A phenylalanine is the most distinctive residue of this site, a large aromatic ring among small and polar side chains on the helices of a kinesin light chain from an unclassified Pseudogymnoascus. The binder is a helical miniprotein of 76 residues.

Target sequence: MANLAATWSQQGRYNKAEQLELQVLDLQKSVLGEKHPDTILAMANLAATYFVQQRYNEAEKLGVDVLSLYQEVLGDKHPDTISAREILMATYKKLGRYDEAKKLESQS

Starting binder: MLTRKERFERLKAEALAFIDEQVAKMSPEQRERFERKGYRLFEERTNRIFESGREFSPEALLARANIEVAIFAADD

Predicted starting complex, target first:
């Protein structure tokens, strides 16, 4: 248990977060397919990582795909779809694209 | 040997520890909002995964924790 907690340490995880998340995403696409919920979750996690790093253009590009896939696979009311919508709305606001953010809000 | 429930609770506890570390880095306003409802939303969403009978992994629970943190970091 102590070793698992150390593996998840804040410093170690963030220093490698993007690189590891890209590797996980590539593997999941090849093993599970692009529309598998776990693959979409890996994409959503990467978009969240980009957002926290203030890389809003990268977060937006991935977030659009994530939201579209979750809507198709899980539907608009699923908690994962709602979370993806919220991050994308926040991303648009950080980019100054307030009309896009408002459009997403009205569609929820 | 851990049951499915015991394994889930341990993984959830580890994800919550990650959230605690991130919340400590938030602004006072973001921290207050997270403490008021962010923990509850994370628990509700992850408990629903357990109750559904779906598979769960350390990576999936941590991904949801990271996503929840990002949502609250985005608020003013």
């Amino acid at each position: 248990m102590a070793n698992l907690a150390a593996t998840w340490s804040q410093q170690g995880r963030y220093n490698k977060a993007e690189q590891l998340e890209l590797q996980v995403l590539d593997l999941q696409k090849s093993v599970l397919g692009e529309k598998h919920p776990d693959t979409i979750l890996a994409m959503a996690n990467l978009a969240a990582t980009y957002f926290v790093q203030q890389r809003y253009n990268e977060a937006e590009k991935l977030g659009v795909d994530v939201l579209s896939l979750y809507q198709e696979v899980l539907g608009d009311k699923h908690p994962d779809t709602i979370s993806a919508r919220e991050i994308l709305m926040a991303t648009y606001k950080k980019l100054g694209r307030y009309d896009e953010a408002k459009k997403l809000e009205s569609q929820s | 040997m851990l049951t499915r429930k015991e394994r889930f609770e341990r993984l959830k506890a580890e994800a919550l520890a990650f959230i605690d570390e991130q919340v400590a880095k938030m602004s006072p306003e973001q921290r207050e909002r997270f403490e008021r409802k962010g923990y509850r939303l994370f628990e509700e969403r992850t408990n629903r995964i357990f109750e559904s009978g779906r598979e769960f992994s350390p990576e999936a629970l941590l991904a949801r924790a990271n996503i929840e943190v990002a949502i609250f970091a985005a608020d003013d």

All structures and binding outcomes here are predictions, with no measured affinities behind them. Each variant is built on the best design so far and compared with it. Swaps are always in the binder, and are dropped unless described as kept.

## Position 18

Phe18, in the binder's first helix, has no steady target contact. Would you expect Phe18 to Ile to help the binder engage?

Result: No, it should greatly hinder engagement. No reliable pose emerges. Contacts don't explain this, though the ring may support the binder's own fold.

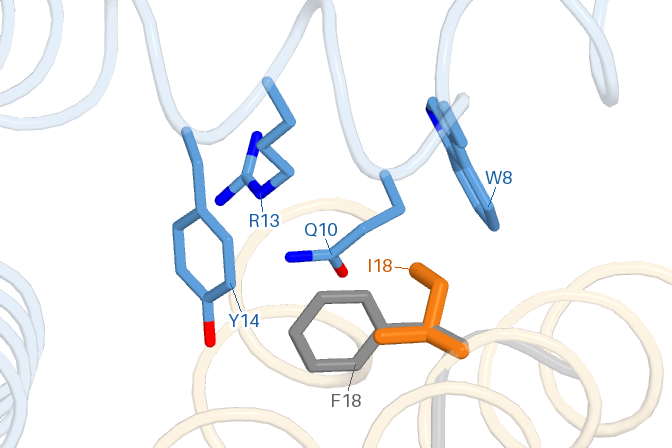
Phe18 to Ile, overlaid on the earlier pose near target Trp8, Gln10, Arg13 and Tyr14, with the old side chain gray, the new orange and the target blue. Dashes in these pictures mark polar contacts in a single prediction; the text goes by what most predictions agree on, which may be fewer bonds.

## Position 58

Pro58, in the fourth helix, makes no lasting contact with the target. Does Pro58 to Met improve binding?

Result: No, it is predicted to be roughly neutral. Methionine finds no partner either, suggesting the position contributes little.

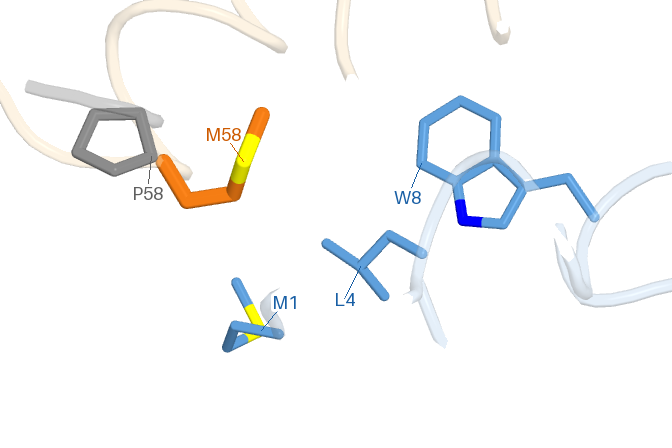
Pro58 to Met, with target Met1, Leu4 and Trp8.

## Position 74

Ala74, in the binder's final loop, rests against target Phe51. Is binding diminished in the Ala74 to Gly variant?

Result: Yes, predicted binding is greatly diminished, and the binder has no dependable placement. Glycine removes the methyl group and adds flexibility, probably loosening this end of the interface.

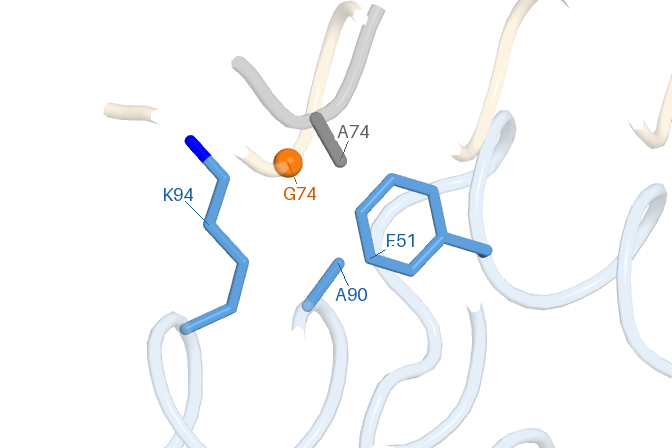
Ala74 to Gly, with target Phe51, Ala90 and Lys94.

## Position 70

Ala70, in the fourth helix, sits against target Ala48. Hypothetically, would Ala70 to Ile make binding worse or better?

Result: Much worse, as modelled, with no convincing pose. Facing alanines let helices approach closely, and branched isoleucine probably cannot fit.

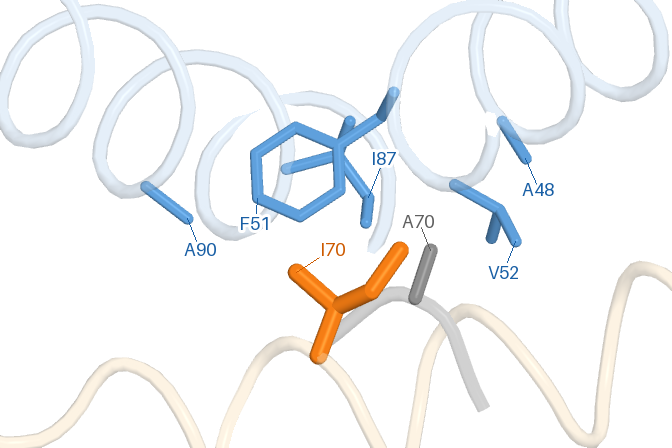
Ala70 to Ile, with target Ala48, Phe51, Val52 and Ile87.

## Position 48

Arg48, in the third helix, has no steady hold on the target. Say we engineered Arg48 to Ala: gain, loss or no real change?

Result: No real change is predicted. Alanine makes no contact either, so in this design there seems little to lose.

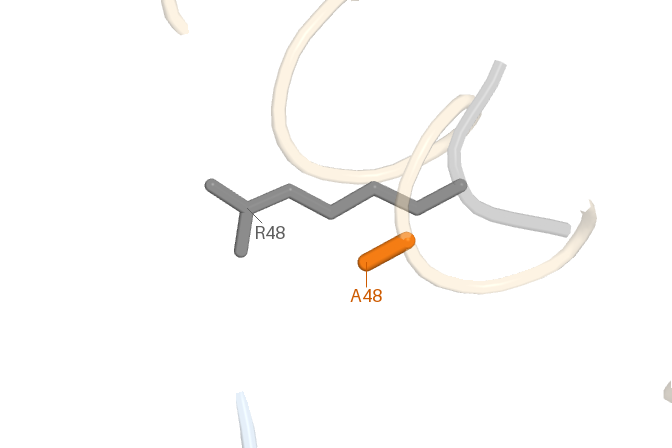
Arg48 to Ala, with no target residue close enough to draw.

## Position 68

Glu68, in the fourth helix, lacks a regular target partner. Does Glu68 to Arg leave binding increased, decreased or unchanged?

Result: Increased in the prediction, and the swap is kept. Arginine hydrogen-bonds to target Ser83 and forms a salt bridge with target Glu86, so reversing the charge likely suits this acidic spot. Binder Ile49 also settles against target His78 and Pro79, while binder Asn66 loses its hydrogen bond to the backbone of target Asn45.

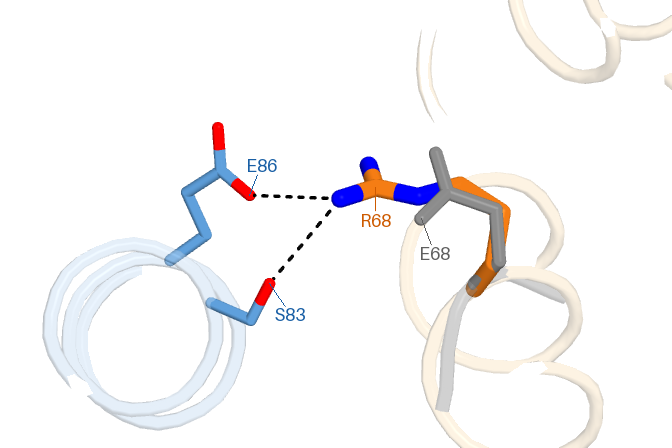
Glu68 to Arg, with target Ser83 and Glu86.

## Positions 18 and 21

In the first helix, Phe18 now grazes target Ser9, while Glu21 lies against target Gln10 and hydrogen-bonds to it. Would you expect Phe18 to Leu with Glu21 to Tyr to help?

Result: No, the pair should hinder engagement. Leucine packs against target Gln10, but tyrosine only brushes it. The lost hydrogen bond, the lost phenylalanine or both could be responsible.

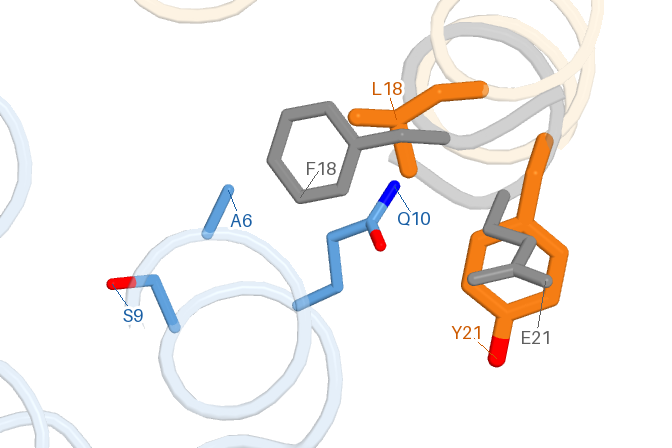
Phe18 to Leu and Glu21 to Tyr, with target Ala6, Ser9 and Gln10.

## Positions 62 and 75

Leu62, in the fourth helix, leans on target Ala6, and Asp75, in the final loop, has no steady partner. Does Leu62 to His with Asp75 to Pro improve binding?

Result: Yes, by prediction, and both swaps are kept. Histidine makes no lasting contact here, while the backbone of Pro75 hydrogen-bonds to target Lys94. Proline may stiffen the loop usefully, but neither swap is tested alone.

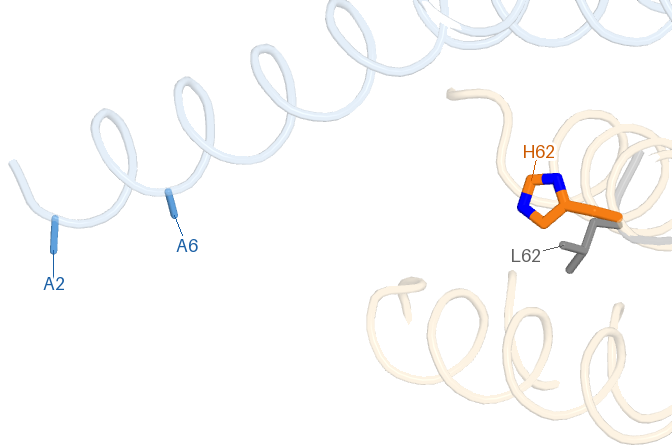
Leu62 to His, with target Ala2 and Ala6.

## Position 49

Ile49, in the third helix, packs against target His78 and Pro79. Is binding diminished in the Ile49 to Ala variant?

Result: Yes, computed binding falls sharply. Alanine seems too short to cover those rings. Binder Arg45 also leaves target Ile82, and binder Asn66 regaining its bond to the target backbone does not compensate.

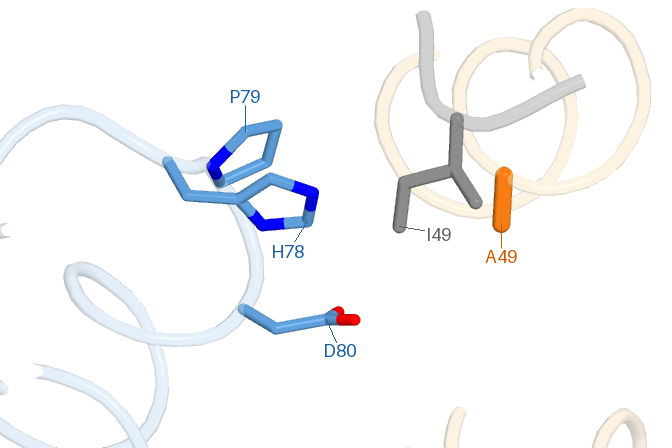
Ile49 to Ala, with target His78, Pro79 and Asp80.

## Position 25

Lys25, in the first helix, makes no consistent target contact. Would Lys25 to Arg make binding worse or better?

Result: Worse, in the model. Arginine keeps the charge and just skims target Ser9, so the contacts offer no clear explanation.

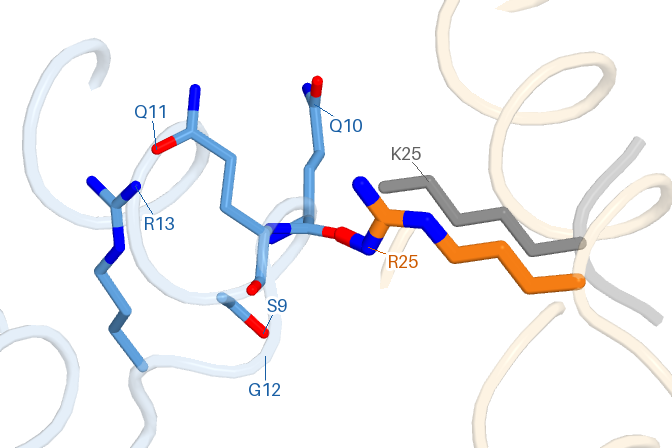
Lys25 to Arg, with target Ser9, Gln10 and Arg13.

## Positions 64 and 71

In the fourth helix, Arg64 lies on target Leu41 and pairs with target Asp80, while Ile71 meets target Ile87. Say we engineered Arg64 to Lys and Ile71 to Tyr: gain, loss or no real change?

Result: A large predicted loss. Lysine retains the salt bridge but leaves target Leu41. Tyrosine touches target Ile87 and Ala90, binder Ile67 also reaches Ile87, and binder Ile49 slips off target His78. Lost packing or the ring's bulk may be responsible.

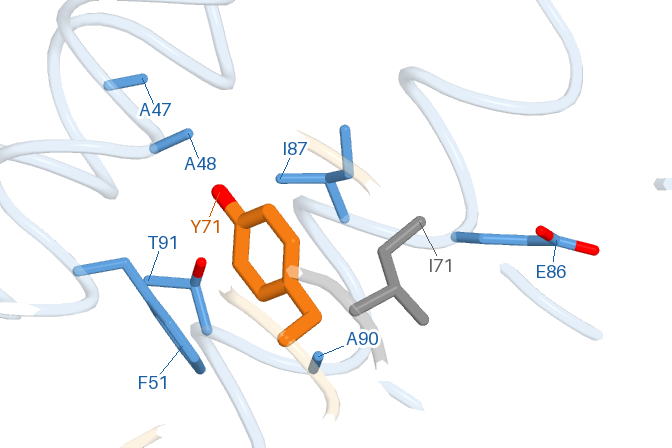
Ile71 to Tyr, with target Phe51, Ile87 and Ala90.

## Position 76

Asp76, the binder's last residue, lightly touches target Lys94. Classify binding after Asp76 to Ser as increased, decreased or unchanged.

Result: Decreased, as computed. Serine holds no steady contact, perhaps because it lacks the negative side chain that attracts lysine.

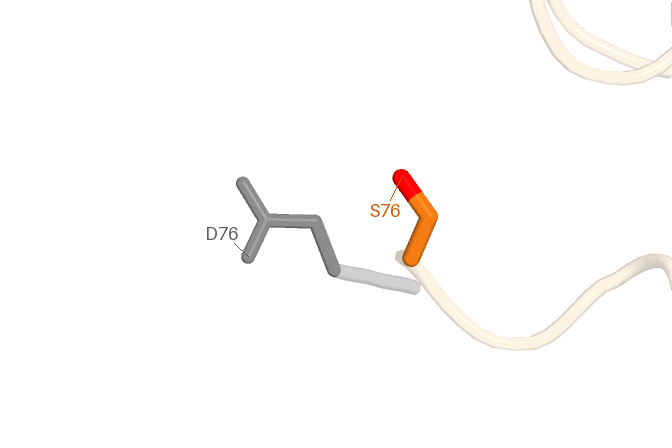
Asp76 to Ser, with the old binder overlaid on the new pose and no target residue close enough to draw.

## Positions 45 and 67

Arg45, in the third helix, lies across target Pro79 and Ile82, hydrogen-bonds to Ser83 and pairs with Glu86. Ile67, in the fourth, nestles against target Ala44, Asn45 and Ala48. Would you expect Arg45 to Ser with Ile67 to Leu to help?

Result: No, they should severely hinder engagement, and no trustworthy pose is found. Serine lacks arginine's reach and charge, and leucine reshapes a close fit, so either could matter.

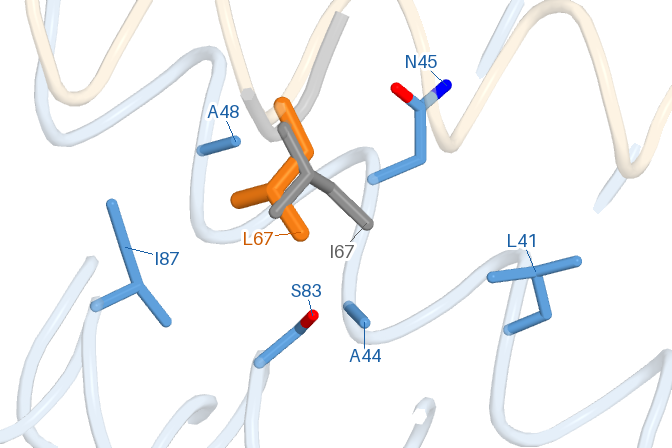
Ile67 to Leu, overlaid on the earlier pose near target Ala44, Asn45 and Ala48.

## Position 54

Arg54, in a binder loop, rests on target Pro37 and forms salt bridges with target Asp38 and Asp80. Does Arg54 to Trp improve binding?

Result: No, it makes predicted binding far worse. Tryptophan lies against target Leu74 and His78 instead, which apparently cannot replace arginine's fit to the acidic pocket.

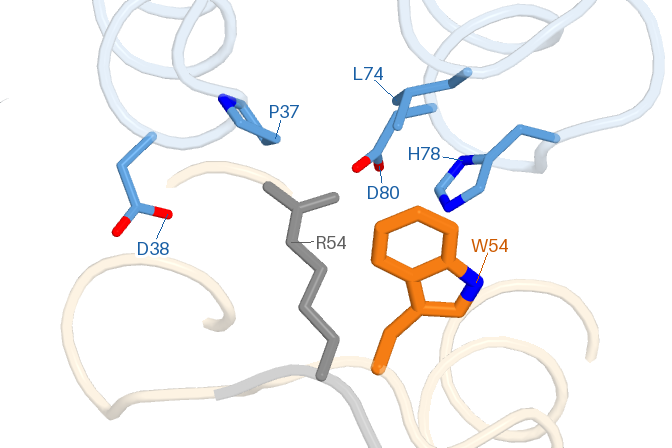
Arg54 to Trp, with target Asp38, Leu74, His78 and Asp80.

## Position 73

Ala73, ending the fourth helix, has no steady target contact. Is binding diminished in the Ala73 to Leu variant?

Result: No, predicted binding is enhanced, and the swap is kept. Leucine only brushes target Phe51, Val52 and Lys94, but the pose shifts. Binder Ala74 moves from target Phe51 to Ala90, the Pro75 backbone bonds to target Lys93, and binder Asn66 recovers its bond to the backbone of target Asn45. This resettling may matter more than leucine's own contacts.

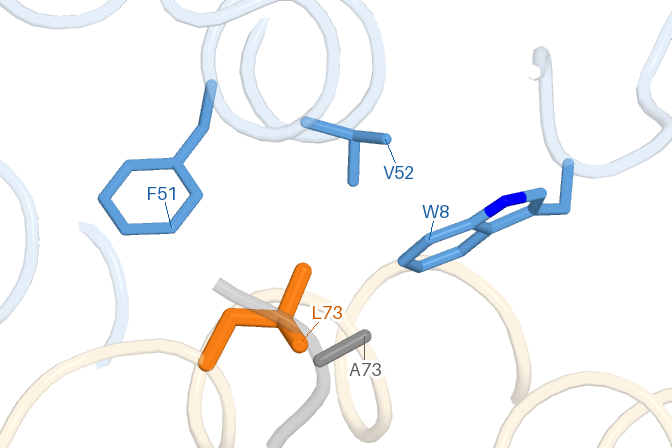
Ala73 to Leu, with target Trp8, Phe51 and Val52.

## Positions 54 and 63

Arg54 retains its salt bridges and packing, and now hydrogen-bonds to the backbone of target Pro37. Ala63, in the fourth helix, fits against target Leu41 and Asn45. Would Arg54 to Lys with Ala63 to Thr make binding worse or better?

Result: Far worse, by prediction. Threonine keeps alanine's partners, but lysine merely grazes target Leu74 and His78. Binder Asn66 and Arg68 lose hydrogen bonds, though binder Arg48 gains one to the backbone of target Lys77. Positive charge alone may not suffice at 54, but threonine could also be crowding the interface.

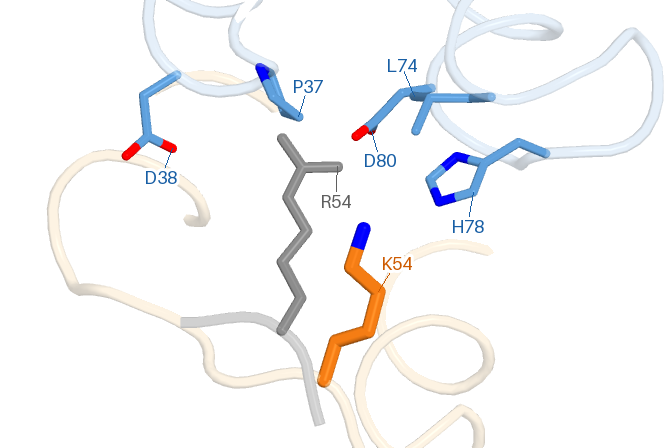
Arg54 to Lys, with target Pro37, Asp38, Leu74, His78 and Asp80.

## Positions 68 and 73

Arg68 bonds to target Ser83 and Glu86, and Leu73 skims target Phe51, Val52 and Lys94. Say we engineered Arg68 to Asn and Leu73 to Gln: gain, loss or no real change?

Result: A heavy loss is predicted. Asparagine finds no partner, and glutamine only brushes target Phe51 and Val52. Other links break, including binder Arg54's salt bridge to target Asp38. Both swaps remove residues that helped earlier, so both may contribute.

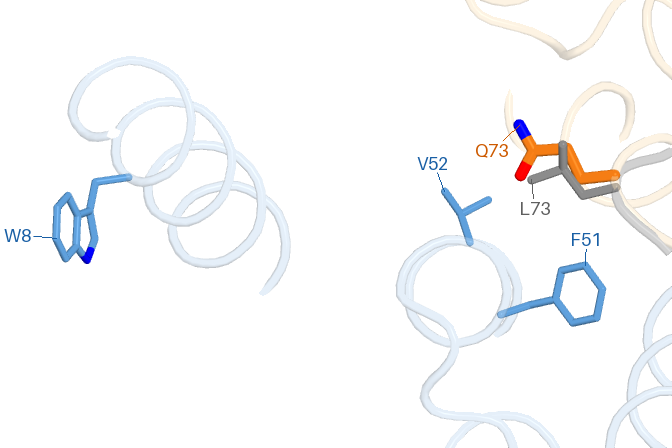
Leu73 to Gln, with target Trp8, Phe51 and Val52.

## Position 48 revisited

Arg48 now packs against target Pro79. Classify binding after Arg48 to Ala as increased, decreased or unchanged.

Result: Decreased in the model. Alanine loses that contact, the backbones of binder Pro75 and Asp76 release target Lys93, and binder Lys25 comes near the like-charged target Arg13. The swap was neutral earlier, probably because arginine then had no contact to lose.

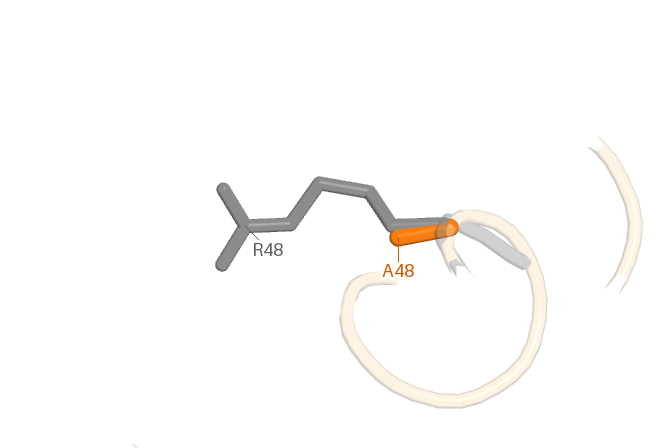
Arg48 to Ala, with the old binder overlaid on the new pose and no target residue close enough to draw.

## Position 14

Glu14, in the first helix, has no lasting target contact. Would you expect Glu14 to Lys to help?

Result: No, predicted engagement seems unaffected. Lysine also finds no partner, so charge here appears to matter little.

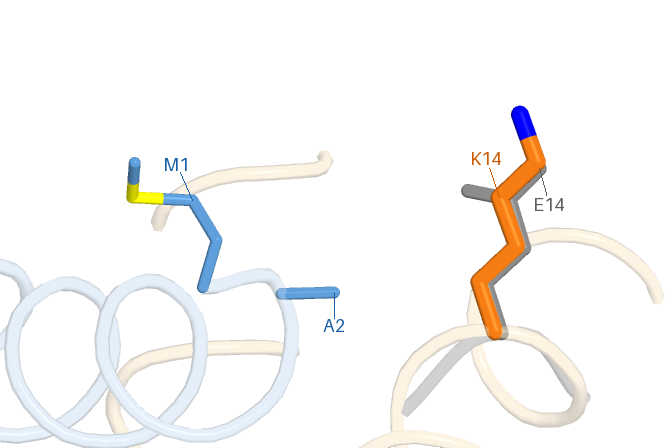
Glu14 to Lys, with target Met1 and Ala2.

## What the target wants

The best design overall carries Leu62 to His, Glu68 to Arg, Ala73 to Leu and Asp75 to Pro. It is predicted to bind far better than the start, with a confidently modelled interface.

Final binder: MLTRKERFERLKAEALAFIDEQVAKMSPEQRERFERKGYRLFEERTNRIFESGREFSPEALHARANIRVAIFLAPD

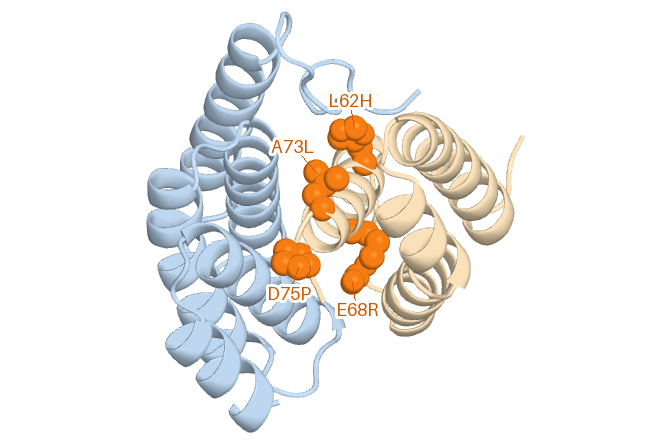
The final complex, with the target pale blue, the binder pale orange and side chains that differ from the start as orange spheres.

The predictions favor arginines facing the target's acidic residues: binder 54 and 64 at Asp80, with 54 also reaching Asp38, and binder 45 and 68 at Ser83 and Glu86. They also favor side chains long enough to cover target Pro79, as binder Ile49 and Arg48 do.

Along the binder's fourth helix, the modelled fit uses small Ala63 and Ala70, hydrophobic Ile67 and Ile71, and polar Asn66, which hydrogen-bonds to target Asn45 and Thr49. At the tail, the predictions favor leucine at 73, alanine at 74 and aspartate at 76, with the backbone of 75 and 76 bonding to target Lys93.

They argue against bulk at 70, glycine at 74, trimming 49 and giving up the interface arginines. Even binder Phe18 and Lys25, which have little target contact, appear best left alone.